The target was an endonuclease from Alphaproteobacteria, possibly a single domain of the protein. Its binding site combined helical surfaces, an exposed strand edge and neighbouring loops.

Target sequence: MRTFEPTVYILASRYRGALYTGVTSDLLARIHQHRCGTFDGYAKRRGIESLVWFERHDDIEIAIRREKTIKRWSRQWKFNTIEASNREWRDLAVDLGFSPL

Starting nanobody sequence: QVQLVESGGGLVQAGGSLRLSCAASGFTSGGISMGWYRQAPGKQRELVAAISSSGGTKYADFVKGRFTISRGNAKNTVYLQMNSLSVEDTAVYYCATVRLLRTPNGFDTYWGQGTQVTVSS

Predicted complex (target, then binder):
């Protein structure tokens, strides 16, 4: 097993723009992959690269169910969730050590 | 408890090479994303290189192919091979890792104590 920190995350193209919801066992590795285009053509082709929200979970099964739940939310519910902790839609990857986009 | 221990720093002439090592403990096995940062006097700490649990790498623009980050056989050890060093590379080099918290958008960064690299002309 290679996973330590199951995490659900949301990427955005811009303030209240296109959204991408994902789940990963290693958020930093996944964000790097998104920005390099190495493993994800969909999000990168659509400019959905800014990390605007993430939520760590205790195990991968919980994170996967959470991801599926979030994917079914309306856009407004996703906006409310993002804005509860990140009102300005800042790229949180910068806080985690990545260069600005 | 997370501990990061850097080694391999020292004095080197311009154009020379150094290899830094970072050993992490207090994590479960299975690979941890780790990075090297540096801080020169009067400057902000800046990313040098990072390596993911899956082996993907990232380098700051100023590295320009001179440095290589790699992971050791014991997955909680990373190395930074620094070649073609110049005086501008003089800094304290830190190993770091990030632990995500259960609160939305929450995280902590764990830092080593740092190792001095000094490049003389």

Residues were numbered sequentially along each chain, without an antibody scheme. Initially, the binder's CDR1 and CDR2 hydrogen-bonded to target D26, while CDR3 extended along target W53, F54 and R56. All structures and effects were obtained by computation, and none was measured experimentally. Each trial was built on and compared with the reference, the best design up to that point.

In trial 1, G56F/F107L gave a large gain in predicted affinity and became the reference. Binder G56 in CDR2 had lacked a stable contact, whereas F56 lay against target helix residues L28, A29 and H32, plausibly burying nonpolar surface. In CDR3, L107 kept the contact with target D95 but gave up L96. The pose also shifted, and this trial alone could not apportion the gain.

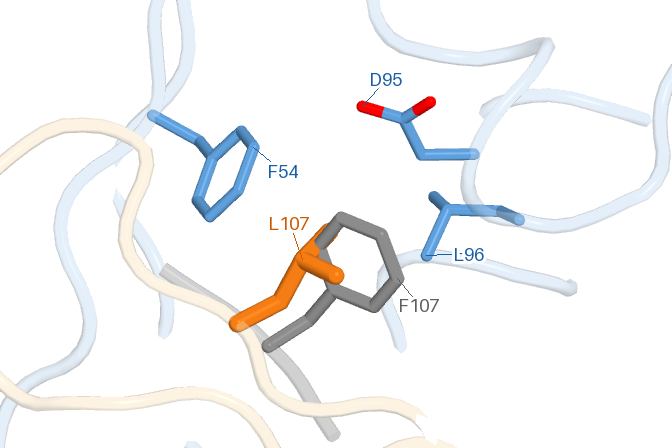
F107L beside target F54, D95 and L96, with the old side chain gray, the new one orange and target residues blue. In every panel, a dashed line is a polar contact in that particular model; some don't hold up in repeat predictions, and the text doesn't count them.

Trial 2 evaluated S52K, which was predicted to bind far more loosely than the reference. Binder S52 in CDR2 had hydrogen-bonded to target D26 and rested against L28. The variant could not be placed reliably, so crowding by the long lysine remained a conjecture.

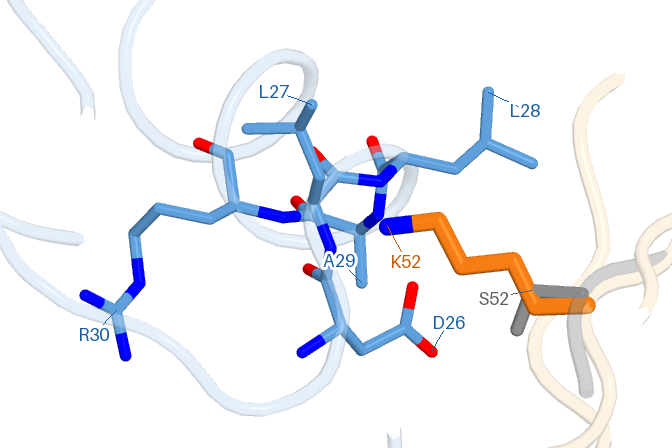
S52K superposed on the earlier pose, with target D26, L27, L28, A29 and R30.

For F56T/P104H, in trial 3, modelled binding was far weaker. The small threonine retained only target A29, losing L28 and H32. In CDR3, H104 replaced glancing contacts with packing on target W53 and E55 and a hydrogen bond to E55. Reduced helix coverage or loss of proline's rigidity may have outweighed these additions.

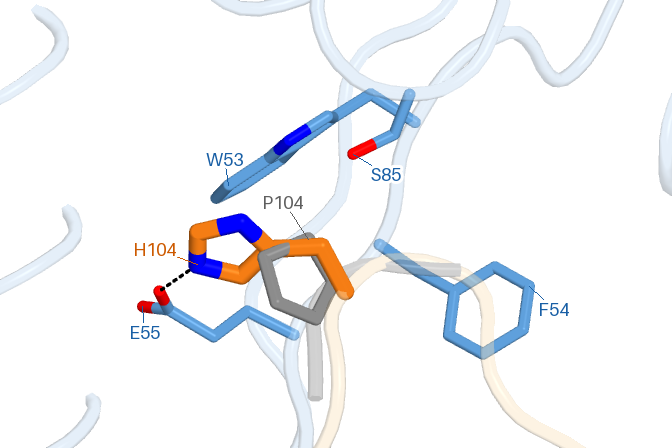
P104H with target W53, F54, E55 and S85.

In trial 4, S52Y caused a large loss of predicted affinity. Tyrosine reached target L28 and F98, but binder positions 52 and 54 both lost their hydrogen bonds to target D26. Together with S52K, this suggested that the polar network needed a small residue here.

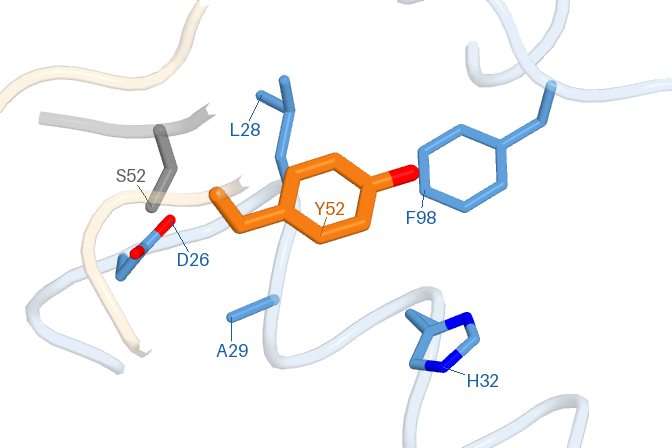
S52Y with target D26, L28, A29, H32 and F98.

Trial 5 examined K58L, which yielded a tighter predicted binder and was carried forward. This CDR2 position contacted target F98 both before and after the replacement. Leucine presumably suited the aromatic ring better than a flexible, charged lysine did.

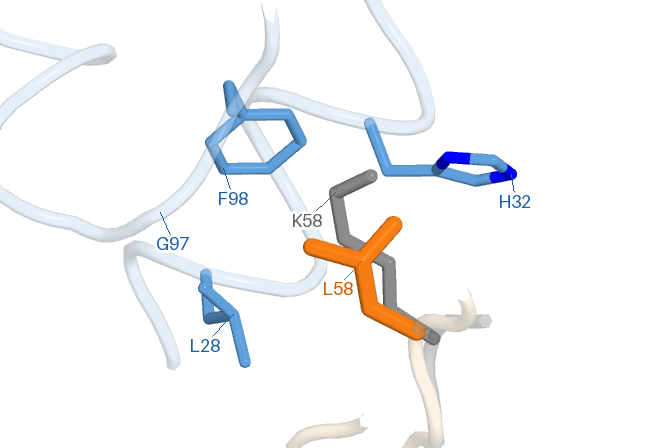
K58L with target L28, H32, G97 and F98.

Computed binding of L58W/N105W, in trial 6, was much weaker than that of the reference. Binder W58 added target L28, while binder F56 lost it. In CDR3, W105 preserved backbone pairing with target F54 but lacked asparagine's additional hydrogen bond to that backbone and its contact with W53. Either bulky ring could have been responsible.

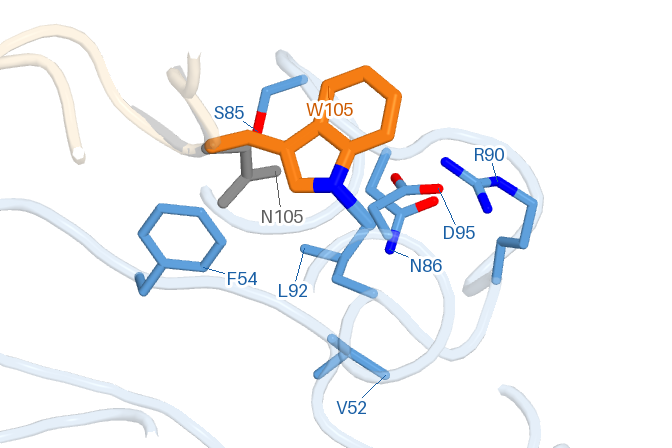
N105W with surrounding target residues, including F54, S85 and L92.

In trial 7, G30D/F56V lowered predicted affinity. In CDR1, D30 met target R2, where glycine had only grazed T3. Binder V56 kept target A29 alone, and although binder L58 took up target L28 and H32, this may not have compensated for the missing ring. The aspartate's own effect was unresolved.

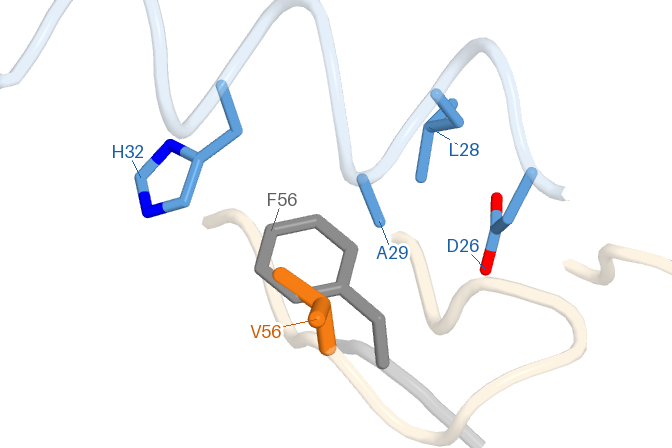
F56V with target D26, L28, A29 and H32.

Trial 8 tested S29T, and the variant was expected to bind about as tightly as the reference, which was retained. Serine at this CDR1 position had brushed target T3, and threonine only skimmed M1 and T3, consistent with a peripheral role.

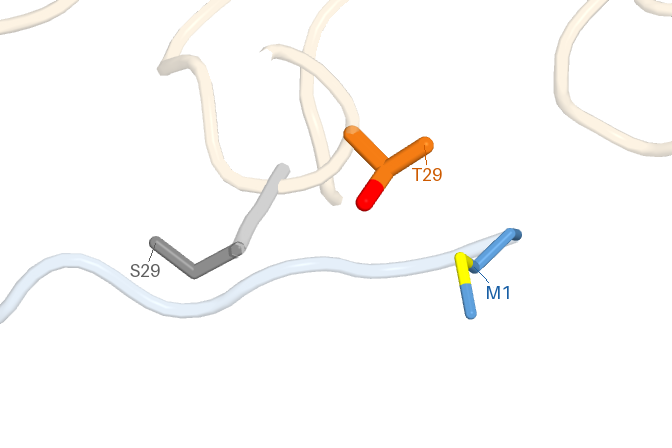
S29T near target M1, with the old binder superposed on the new pose.

For F56P/P104A, in trial 9, predicted binding was weaker. Binder P56 surrendered target L28, A29 and H32 for a marginal approach to D26, and binder A104 no longer sat firmly against target W53. New hydrogen bonds to target T3 and L96 appeared elsewhere, but apparently did not offset the lost packing.

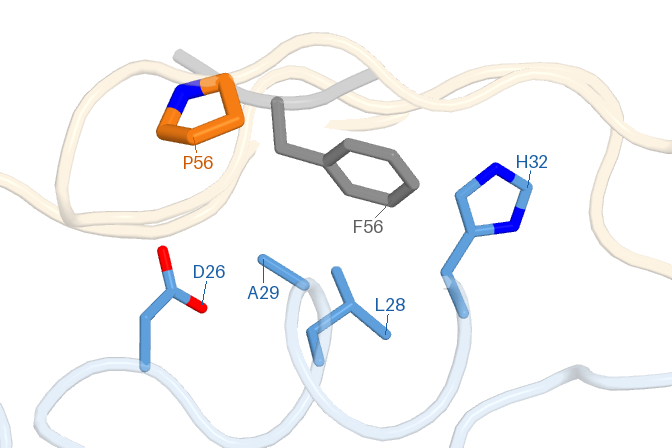
F56P with target D26, L28, A29 and H32.

In trial 10, G31I/S33Y raised predicted affinity, and both replacements entered the reference. Neither CDR1 position had been making much contact. Binder I31 now lay against target M1, while binder Y33 bridged target L28 and L96 and hydrogen-bonded to the L96 backbone. Binder F27 and S53 also engaged target M1. The larger side chains probably filled unused space, though their contributions were not separated.

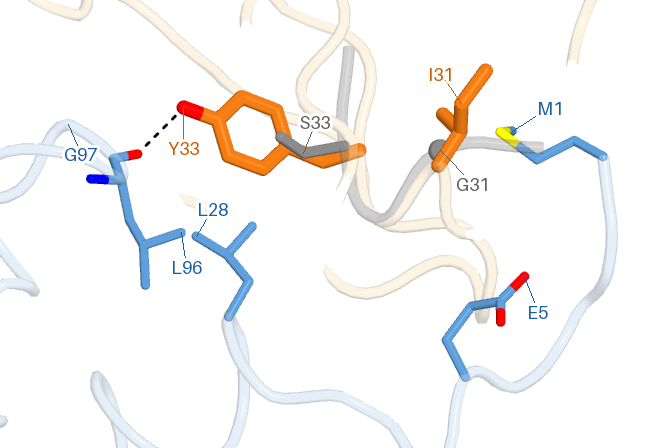
S33Y and G31I with target M1, E5, L28, L96 and G97.

Trial 11 evaluated A50L, modelled as a far looser binder. Leucine in CDR2 turned a faint contact with target L28 into packing, but binder S52 lost L28, S53 lost target M1, and S54 lost backbone pairing with target T3. The added bulk seemed to displace its neighbours.

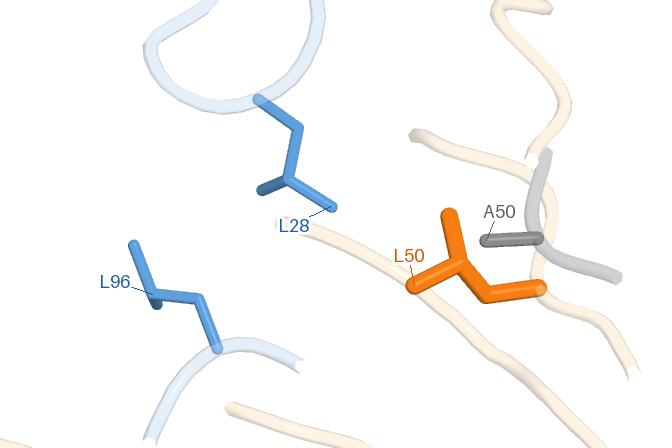
A50L with target L28 and L96.

Predicted binding of L107F, in trial 12, was on par with the reference, so leucine stayed. The restored phenylalanine contacted target D95 and L96, while leucine had also reached F54. This tolerance pointed to G56F as the likelier source of the gain in trial 1, although the background had since changed.

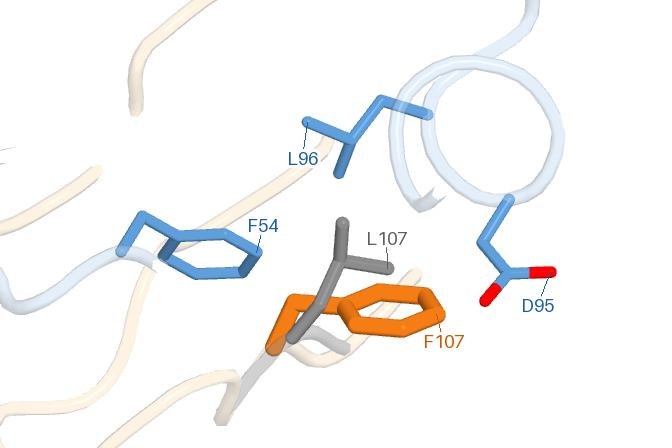
L107F with target F54, D95 and L96.

In trial 13, V98I/N105G sharply reduced predicted affinity. In CDR3, I98 packed against target L96, which valine had scarcely reached. Binder G105 kept only backbone pairing with target F54, losing the additional hydrogen bond and packing on W53, F54, S85 and L92. Several contacts with target M1 also disappeared. Removing the asparagine side chain was a plausible cause, but it was not isolated.

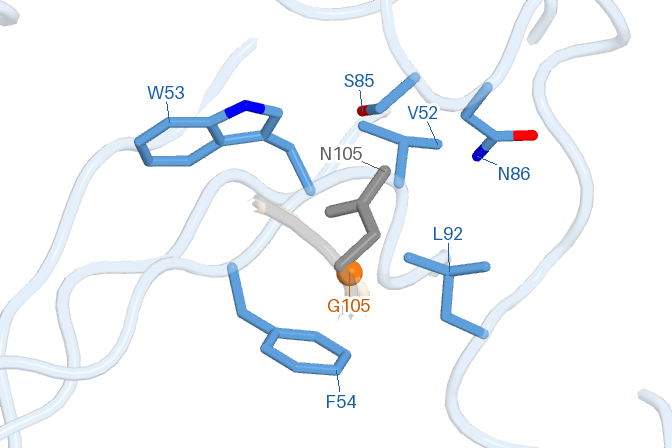
N105G with target residues including W53, F54, S85 and L92.

Trial 14 examined L100E/N105Y, computed to bind much more loosely. In CDR3, E100 formed a salt bridge with target R56 but lacked leucine's packing on F54. Binder Y105 contacted target F54 and E55 and kept a hydrogen bond to F54, yet lost the backbone pairing and target W53, S85 and L92. Charge complementarity apparently could not compensate for a disturbed strand edge.

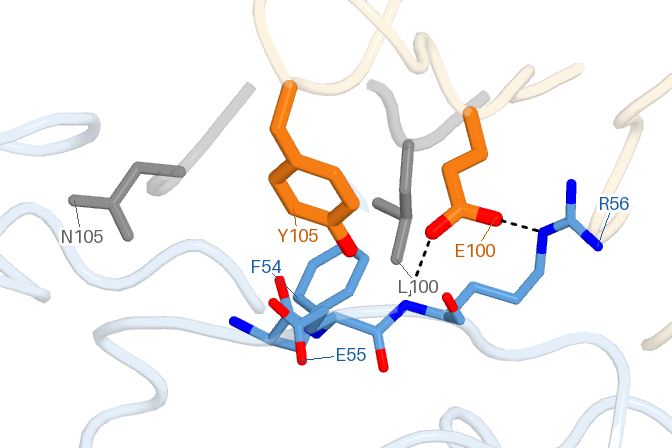
N105Y and L100E with target F54, E55 and R56, the old binder superposed on the new pose.

For R102K, in trial 15, modelled binding was comparable to that of the reference, and arginine was kept. Both CDR3 side chains formed a salt bridge with target D58, and lysine also lay against R56. Either positive group appeared adequate.

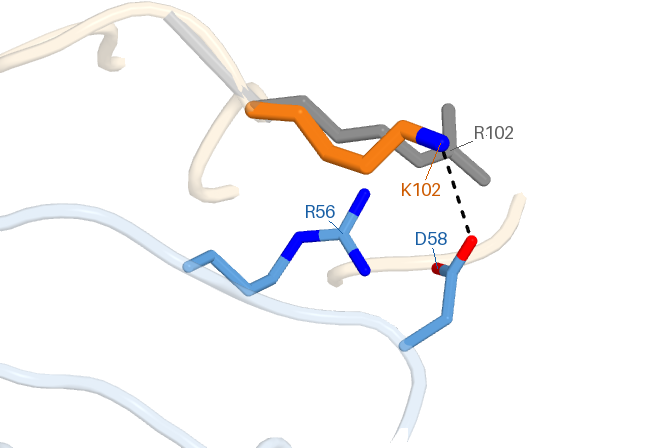
R102K with target R56 and D58.

In trial 16, Y33I/F56W produced a large drop in predicted affinity. Binder I33 retained target L28 but lost both packing and hydrogen bonding at L96, and other CDR1 contacts with target M1 and E5 fell away. Binder W56 kept phenylalanine's partners and added target F98. The contacts implicated the loss of tyrosine, without excluding strain from tryptophan.

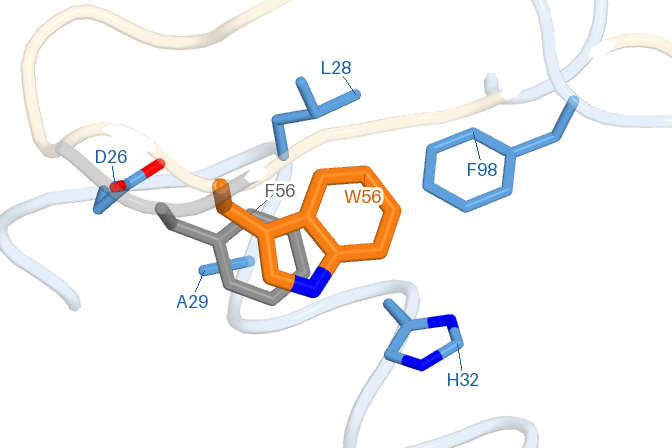
F56W with target D26, L28, A29, H32 and F98.

The best design was that of trial 10, carrying G31I/S33Y/G56F/K58L/F107L. Its interface was modelled with confidence, and its predicted binding was far stronger than that of the starting nanobody.

Final sequence: QVQLVESGGGLVQAGGSLRLSCAASGFTSGIIYMGWYRQAPGKQRELVAAISSSGFTLYADFVKGRFTISRGNAKNTVYLQMNSLSVEDTAVYYCATVRLLRTPNGLDTYWGQGTQVTVSS

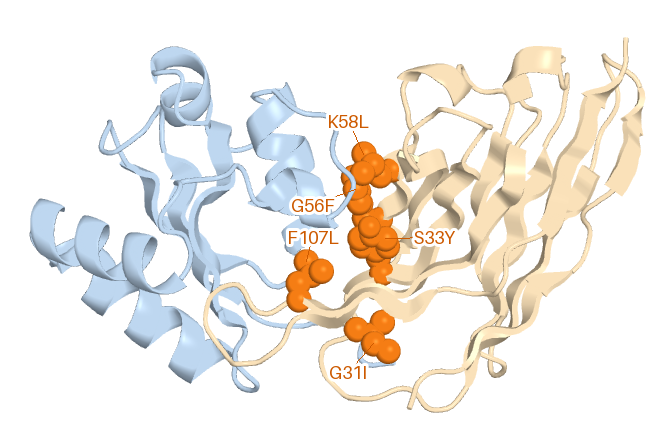
The final complex, with the target pale blue, the binder pale orange and side chains differing from the start as orange spheres.

Overall, the predictions favored nonpolar coverage of target L28, A29, H32 and F98 by binder F56 and L58. In CDR1 they favored the pairing of an aliphatic I31 against target M1 with Y33, which offered both a ring and a hydrogen bond to target L96. Small polar residues at binder 52 and 54 served target D26. Along the strand, the preferred designs kept nonpolar L100 and hydrogen-bonding N105 against target F54, although these binder positions were only replaced alongside others. The binder tolerated serine or threonine at 29, arginine or lysine at 102, and leucine or phenylalanine at 107. The predictions disfavored bulk at binder 50 and 52 and, on the evidence of paired replacements, smaller residues at 56 or removal of N105. Added contacts generally did not pay when established packing or hydrogen bonds were lost with them.